Side-chain swaps in a minibinder against a DUF1232 protein

The target was a DUF1232 domain-containing protein from a Marinimicrobia bacterium, or possibly one domain of it: MNIQENIVTLTQEDKVKYQNQIHGFDLSKKTELMKSVPEKLNGLIQKDTLNSIQVQLINDLVQLYKLLEDNPNMDEEIQKKILFALDYFSNVDDEIPDTIPVFGLLDDLAVIKWIVKGLKGTLQKKVLS

The starting design was an 89-residue minibinder: SSEFVREFKKAAKKLRKQNPGQSSISTLSVAMLLAGDDVSAEQLQELVEEIDADPDYTEEDREIVRKAPGGEDFAKLLVADLFKRSRNQ

The two are predicted to dock like this:
Amino acid sequence: MNIQENIVTLTQEDKVKYQNQIHGFDLSKKTELMKSVPEKLNGLIQKDTLNSIQVQLINDLVQLYKLLEDNPNMDEEIQKKILFALDYFSNVDDEIPDTIPVFGLLDDLAVIKWIVKGLKGTLQKKVLS
Amino acid sequence: SSEFVREFKKAAKKLRKQNPGQSSISTLSVAMLLAGDDVSAEQLQELVEEIDADPDYTEEDREIVRKAPGGEDFAKLLVADLFKRSRNQ
């Protein structure tokens, strides 16, 4: 099954809401999130075969995590965007591993993909320049 | 397609120069992110073929890239690496 972001698409209203939450993101949560996210991802891959939505979500989250881990001096607004994505994953889908409804994962993937696309140009400059 | 492969190779080369101590899986996964959005299985298979033919890449690199078109095996490899590093810090 290949469920694309055109089934679950962020509205402009959603984007404005999330941009405000990103800007106000509490950076003191960084240490806790960087400890908890790898454990949650490890638990997810231990249980069953992964569907294509789970695979895409995992790939994006791990790549965002690695950028944060490898670039601790990144601009704080960039760090907040990454941390918001990690936190969104941690809080919205705590019951993911066993009975994940595909539609719940589509919401997570839509948010994570939007953040990745918004960061791509900046990440290329920060990492490669 | 060929643009994806060129951007991947460019990114991987620069990441290795900037971060020579990083694992192959960490470097190559970031290179894939930087090379393109919504990368297709066909683009990943083209990358596999190109990397297999390129002497600048190691057998470990080739083994990693071969998992990418499958998706699930690559995702599991990424998480295993991430979890291992998080426990060692």

The site was mostly helical. One target stretch, from Pro38 to Asp70, offered hydrophobic residues such as Ile45, Ile58 and Val62, a loop around Leu50, and a charged edge at Lys66, Glu69 and Asp70. The binder's fifth helix lay along it, while its first two helices reached a second stretch that included target Leu123, Val127 and Leu128.

All structures and outcomes here were computed, and none came from an assay. Each mutant was built on and compared with the best design so far, called the reference. Swaps always name binder residues.

The first mutant, Pro69Asn, changed a loop residue with no steady target contact. It was predicted to bind worse, and no reliable complex emerged. Contacts did not explain this, though proline's rigidity may have helped shape the loop leading into helix 5.

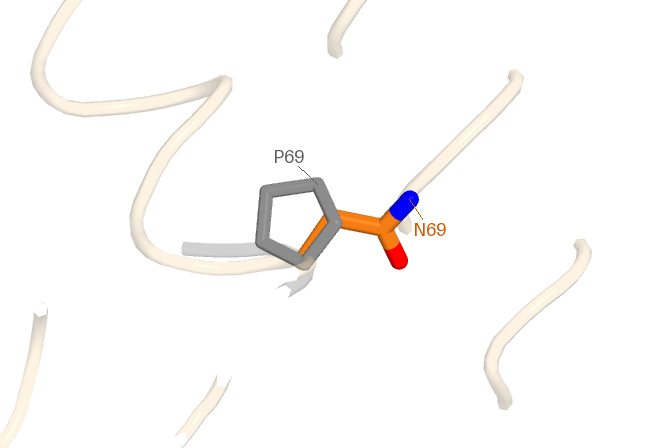
Pro69Asn is shown with no target residue near enough to draw; in close-ups, old side chains are gray, new ones orange and target residues blue. The close-ups each come from a single predicted structure, whose polar contacts are dashed; the text follows the consensus of the predictions, so the two can differ.

Glu72Asn altered a helix 5 residue that rested against target Thr49 and Leu50 and hydrogen-bonded to the Leu50 backbone. The swap was predicted to be harmless but no gain, so it was not kept. Asparagine preserved both contacts with Leu50, suggesting that the negative charge was dispensable.

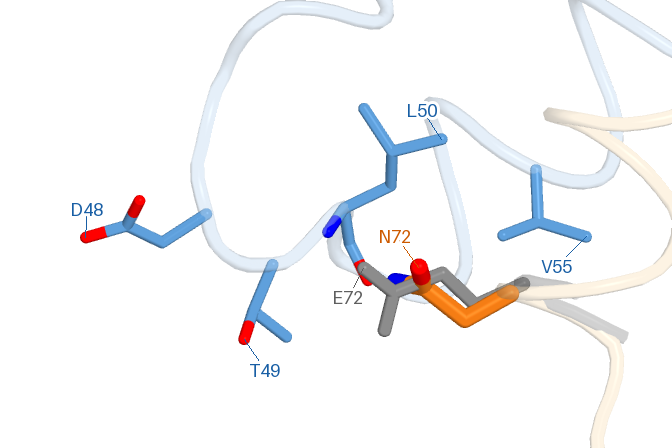
Glu72Asn is shown with target Asp48, Thr49, Leu50 and Val55.

In Ser29Leu/Gly36Gln/Ala75Asn, the helix 2 serine had bonded through its backbone to target Gln63, the loop glycine had grazed Lys120, and the helix 5 alanine had sat against Ile58. Predicted binding was much weaker, with no dependable placement of the binder. A polar asparagine may have suited Ile58 poorly, but any of the swaps could have contributed.

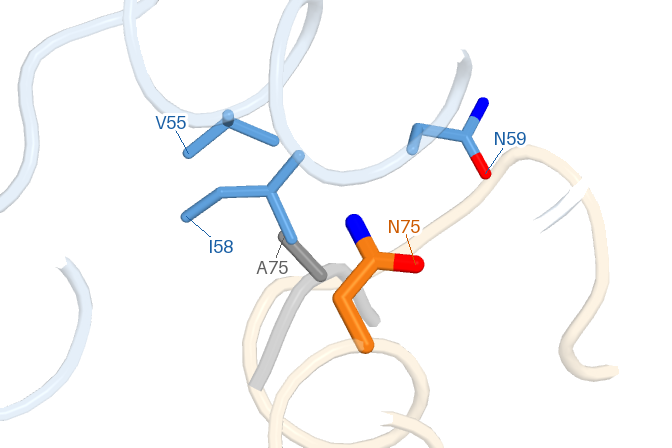
Ala75Asn is shown with target Val55, Ile58 and Asn59.

Leu33Ala/Leu78Ala/Phe83Pro replaced three hydrophobic residues. Leu33 in helix 2 had touched target Gln63; in helix 5, Leu78 had met target Asn59 and Val62, and Phe83 had covered target Pro38, Glu39 and Asn42. Predicted affinity was far lower, and the binding mode was uncertain. The alanines probably removed useful packing, and proline may have distorted the helix.

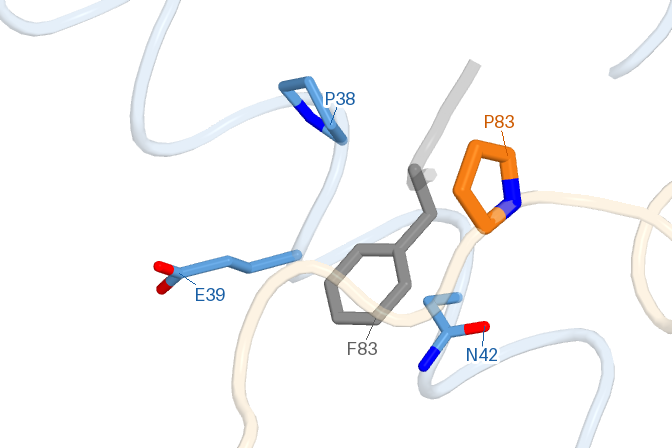
Phe83Pro is overlaid on the reference pose beside target Pro38, Glu39 and Asn42.

Gln22Met/Leu33Met/Leu34Asp changed a loop glutamine bonded to target Asp70 and two helix 2 leucines, one against target Gln63 and the other contacting Leu123, Gln124 and Val127. The mutant was predicted to bind more weakly and could not be placed with confidence. Putting aspartate's charge beside hydrophobic residues was a plausible cost, though it was not tested alone.

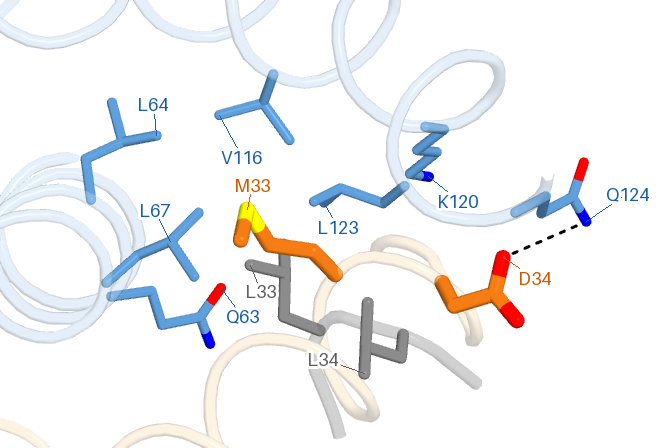
Leu33Met/Leu34Asp is shown with target residues including Gln63, Val116, Leu123 and Gln124.

Leu15Lys changed a helix 1 residue that leaned on target Val127. The swap was predicted to be harmful, and it yielded no trustworthy contacts. Valine offers a charge no partner, so this position probably needed a nonpolar side chain.

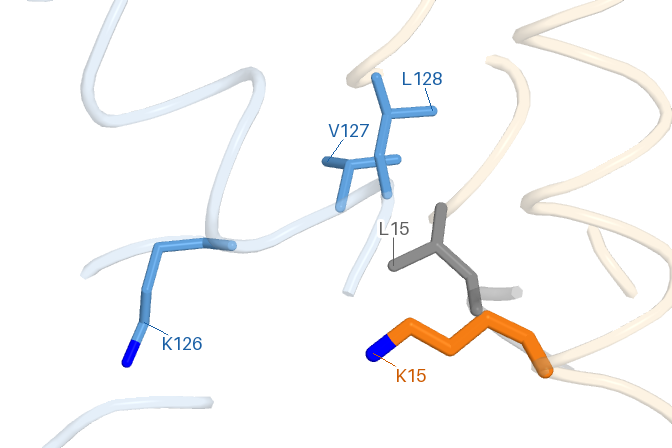
Leu15Lys is shown with target Lys126, Val127 and Leu128.

Lys76Ile replaced a helix 5 lysine lying against target Ile45 and Leu50. This mutant was predicted to bind much worse, with no well-defined complex. Hydrophobic neighbors do not always call for a hydrophobic swap: lysine may have packed with its flexible carbon chain while keeping its charged tip in water.

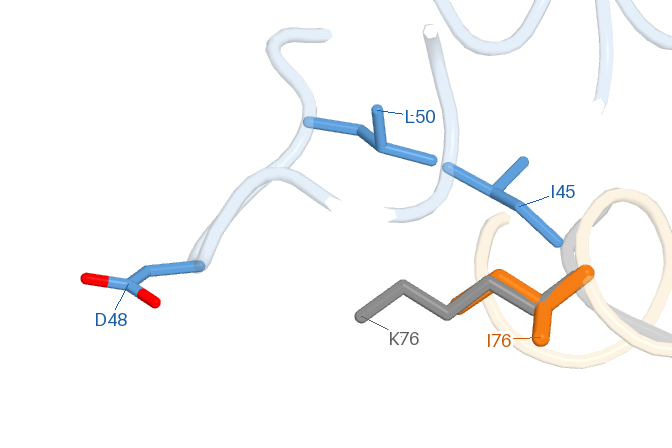
Lys76Ile is shown with target Ile45, Asp48 and Leu50.

Leu15Val/Ser29Ala/Asp81Pro involved the leucine against target Val127, the serine bonded to target Gln63, and a helix 5 aspartate that formed a salt bridge with target Lys66. Predicted binding was far weaker, and the interface was unresolved. Proline cannot make that bridge and tends to break helices, which made it the leading suspect.

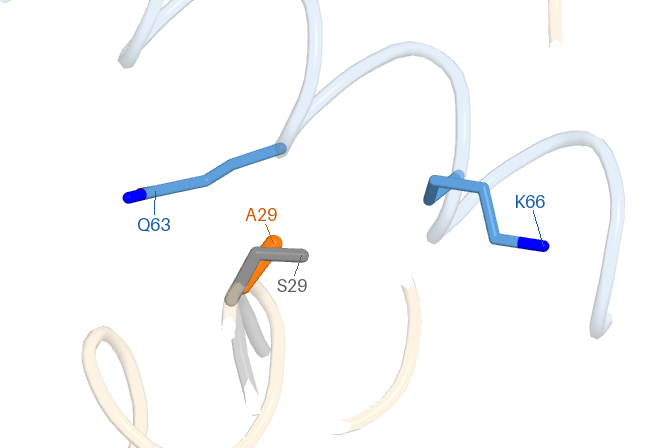
Ser29Ala is shown with target Gln63 and Lys66.

In Ala35Glu/Asp37Glu/Glu72Lys, the helix 2 alanine had brushed target Lys120, the loop aspartate had formed a salt bridge with it, and the glutamate had held target Thr49 and Leu50. The combination was predicted to be very harmful. Without a credible pose, crowding near Lys120 could not be separated from the charge reversal at binder position 72.

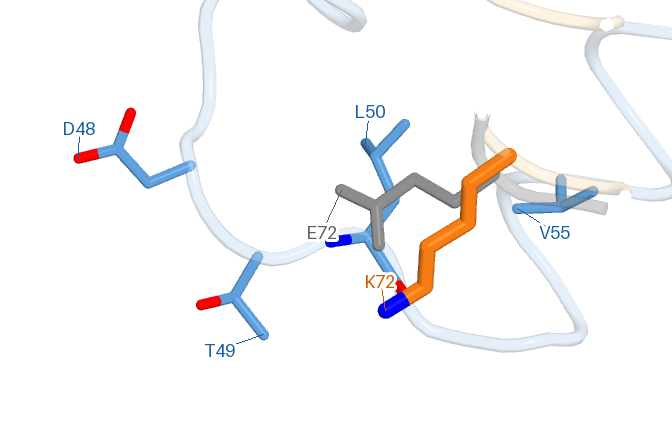
Glu72Lys is shown with target Asp48, Thr49, Leu50 and Val55.

Glu72Ser changed that same glutamate, with its packing on target Thr49 and Leu50 and its bond to the Leu50 backbone. The mutant was predicted to bind much more tightly and became the reference. Serine kept both Leu50 contacts. Elsewhere, binder Asn19 gained a hydrogen bond to the target Val127 backbone, binder Leu33 reached target Leu123, and binder Ser29 bonded to target Gln63 through its side chain instead of its backbone. Binder Gln22 and Ser26 lost their contacts with target Asp70 and Lys66. Since asparagine had also removed the charge without benefit, serine's smaller size probably mattered, perhaps letting the binder settle differently.

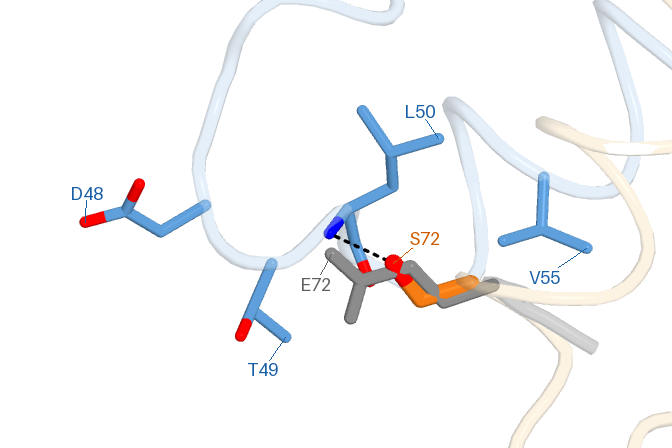
Glu72Ser is shown with target Asp48, Thr49, Leu50 and Val55.

On this background, Ser29Val replaced the serine that hydrogen-bonded to target Gln63. Predicted affinity was much lower, and no convincing arrangement was found. Valine lacks the hydroxyl needed for that bond, and its branched shape may have crowded the spot.

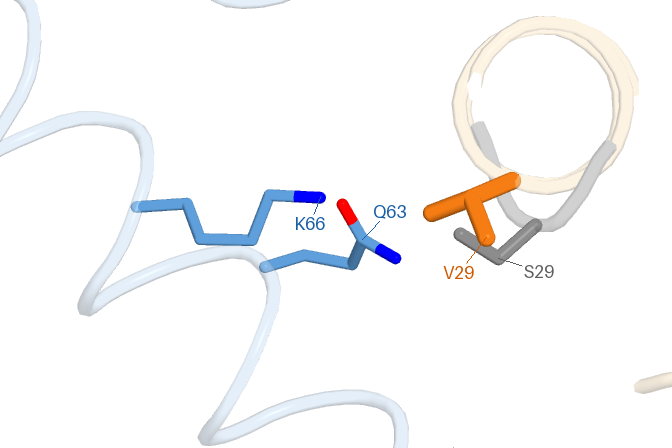
Ser29Val is overlaid on the reference pose beside target Gln63 and Lys66.

Gln18Thr/Val30Ile/Leu78Tyr changed a helix 1 glutamine that touched target Leu128 and bonded to its backbone, a helix 2 valine that skimmed target Gln63 and Val127, and the leucine against target Asn59 and Val62. The mutant was predicted to bind far worse, leaving its position in doubt. Tyrosine may have been too bulky, or threonine too short to reach Leu128.

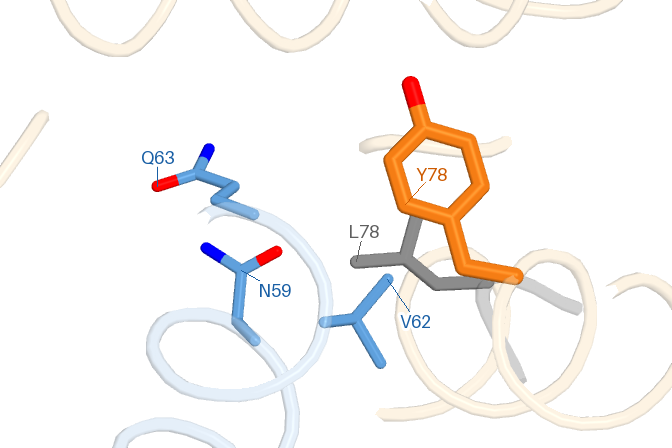
Leu78Tyr is shown with target Asn59, Val62 and Gln63.

Leu33Ile altered a leucine that now contacted target Gln63, Val116 and Leu123, with a backbone hydrogen bond to Lys120. Predicted binding was much weaker. Isoleucine kept only Gln63. Despite a few gains elsewhere, binder Leu15 lost target Leu128 and binder Asn19 lost its bond to target Val127. Branching closer to the backbone apparently kept isoleucine from filling the space that leucine reached.

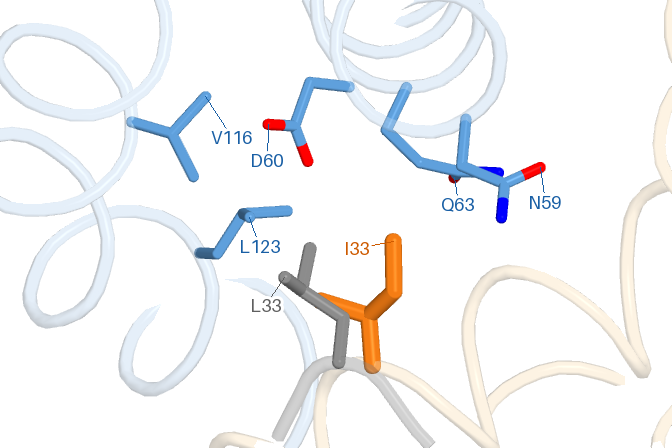
Leu33Ile is shown with target Asn59, Asp60, Gln63, Val116 and Leu123.

In Leu15Val/Val30Ile/Ala68Met, the leucine had rested on target Val127 and Leu128, the valine had skimmed target Gln63 and Val127, and the helix 4 alanine had made no steady contact. The mutant was predicted to bind better, and all three swaps joined Ser72 in the reference. Val15 kept both partners, Ile30 packed against target Gln63 and Val127, and Met68 just reached target Val55. Binder Met32 gained target Asn59, while binder Leu34 lost target Leu123. The extra carbon of Ile30 may have filled a gap, but no swap was tested alone. Both Leu15Val and Val30Ile had appeared in rejected mutants, a reminder that a combination says little about each member.

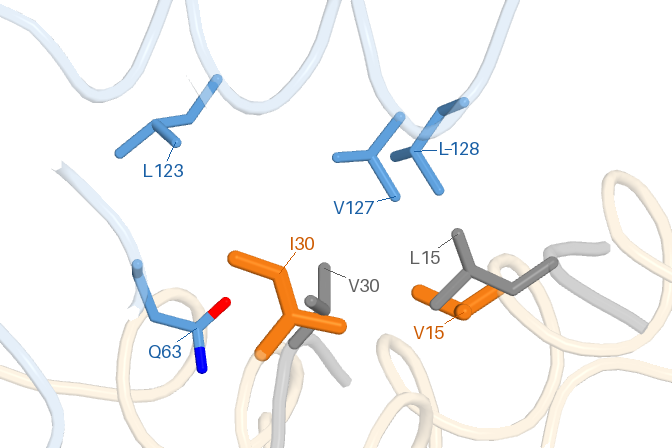
Leu15Val/Val30Ile is shown with target Gln63, Leu123, Val127 and Leu128.

Ser26Val/Asp37Glu/Ser86Lys changed a helix 2 serine lightly touching target Lys66, the aspartate paired with target Lys120, and a helix 5 serine at the fringe of target Tyr65 and Glu69. Predicted affinity was far lower. Val26 met target Lys66 and Lys86 met target Glu69, but Glu37 made no salt bridge. The binder shifted, and its Val15 and Asn19 lost their hold around target Val127. Those losses probably outweighed the new packing.

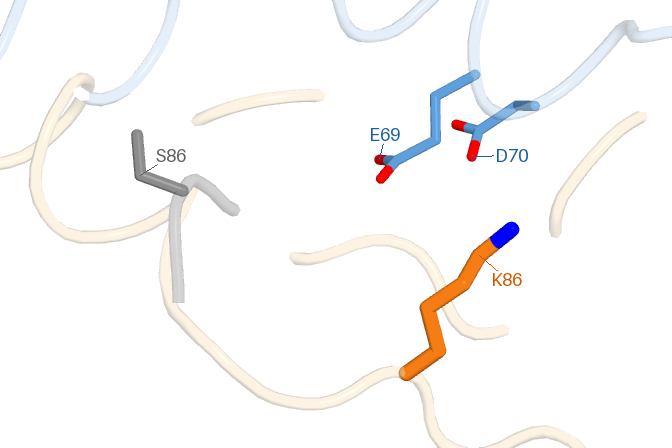
Ser86Lys is shown near target Glu69 and Asp70, with the reference overlaid on the mutant's pose.

Leu34Tyr replaced a helix 2 leucine lying against target Gln124. The swap was predicted to be very harmful. Tyrosine bonded to the Gln124 backbone and touched target Gln124, Val127 and Leu128, yet binder Val15, Ile30 and Arg85 lost packing on target Val127, Gln63 and Lys66, respectively. The large ring seemed to win its contacts at the expense of the wider fit.

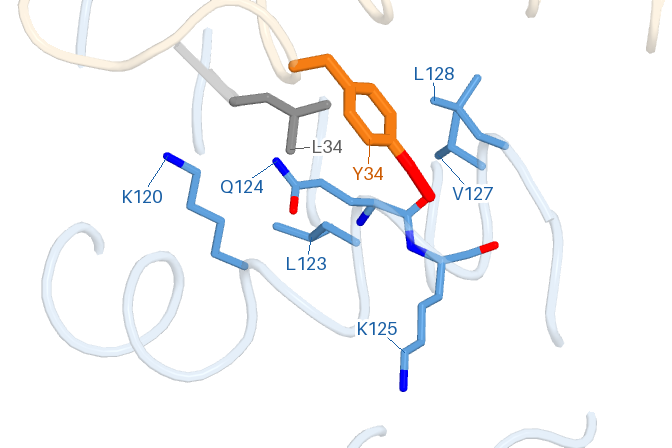
Leu34Tyr is shown with target residues including Gln124, Val127 and Leu128.

Lys76Tyr changed the helix 5 lysine, which in this reference rested on target Ile45. The mutant was predicted to bind much more weakly. Tyrosine touched target Ile45 and Leu50, but the binder moved, gaining some packing while losing contacts with target Val127 and a hydrogen bond to Asn59. Together with the isoleucine result, this suggested a need for lysine's slender shape, its charge, or both.

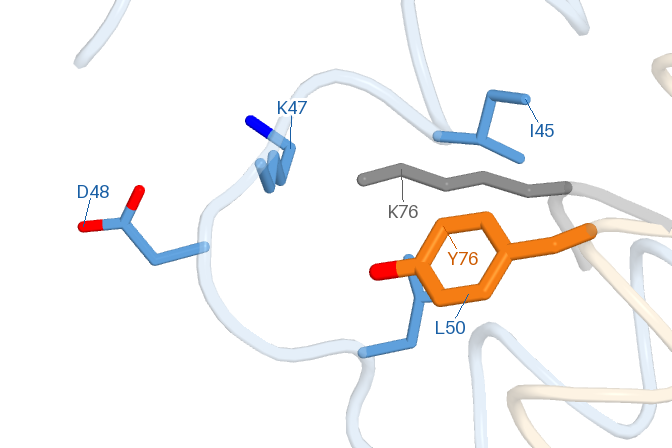
Lys76Tyr is shown with target Ile45, Lys47, Asp48 and Leu50.

In Met32Glu/Leu82Lys/Phe83Ile, the helix 2 methionine had contacted target Gln56 and Asn59, the helix 5 leucine had nestled among target Val62, Tyr65 and Lys66, and the phenylalanine had covered target Pro38, Glu39 and Asn42. Predicted binding was far weaker, with no reliable structure to inspect. Two new charges at packed positions and the loss of an aromatic ring were all plausible causes.

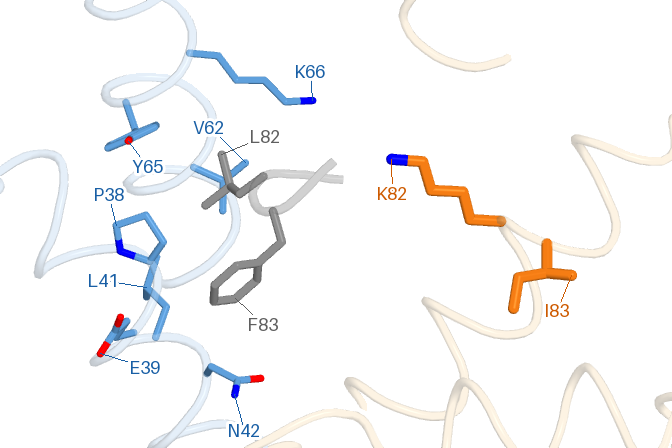
Leu82Lys/Phe83Ile is overlaid on the reference pose near target residues including Pro38, Asn42, Val62 and Tyr65.

Met68Tyr replaced the helix 4 methionine that only grazed target Val55. The mutant was predicted to bind much worse, and its placement was uncertain. So slight a contact did not explain the result; a rigid ring may have disturbed the binder's own packing.

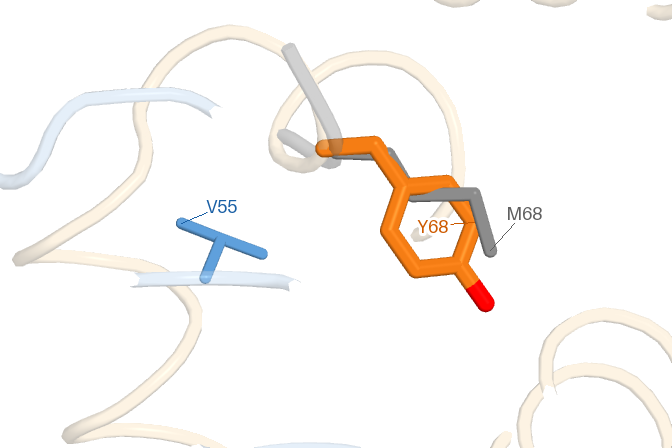
Met68Tyr is overlaid on the reference pose beside target Val55.

The best design overall carried Leu15Val/Val30Ile/Ala68Met/Glu72Ser, had a confidently modelled interface, and was predicted to bind far better than the start: SSEFVREFKKAAKKVRKQNPGQSSISTLSIAMLLAGDDVSAEQLQELVEEIDADPDYTEEDREIVRKMPGGSDFAKLLVADLFKRSRNQ

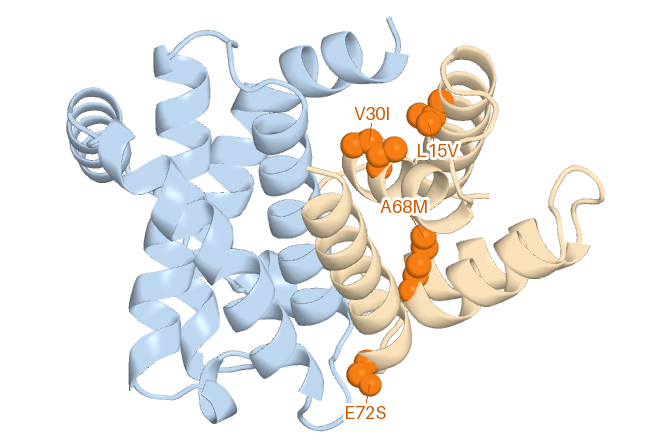
The final complex is shown with the target pale blue, the binder pale orange and side chains that differ from the start as orange spheres.

Against this target, the predictions favored a binder that held both stretches of the site at once. On helix 5, Phe74, Ala75, Leu78, Val79, Leu82 and Phe83 formed a nonpolar face over the target surface from Pro38 to Lys66. A small serine at binder position 72 and a flexible lysine at 76 fared best among the residues tried. Binder Asp81 and Arg85 matched the charged edge, pairing with target Lys66 and with Glu69 and Asp70, respectively.

Toward the second stretch, the predictions favored aliphatic side chains at binder positions 15 and 30 against target Val127, and leucine at 33 and 34. Polar links completed the fit: binder Ser29 to target Gln63, binder Asp37 to target Lys120, and binder Asn19 to the target Val127 backbone. The predictions disfavored tyrosine at binder positions 34, 68 and 76, and branching next to the backbone at 29, 33 and 76. Charges at nonpolar contacts and prolines in helix 5 also looked costly, though that evidence came mostly from combined swaps. Extra local contacts did not pay when the binder's existing hold around target Val127 loosened.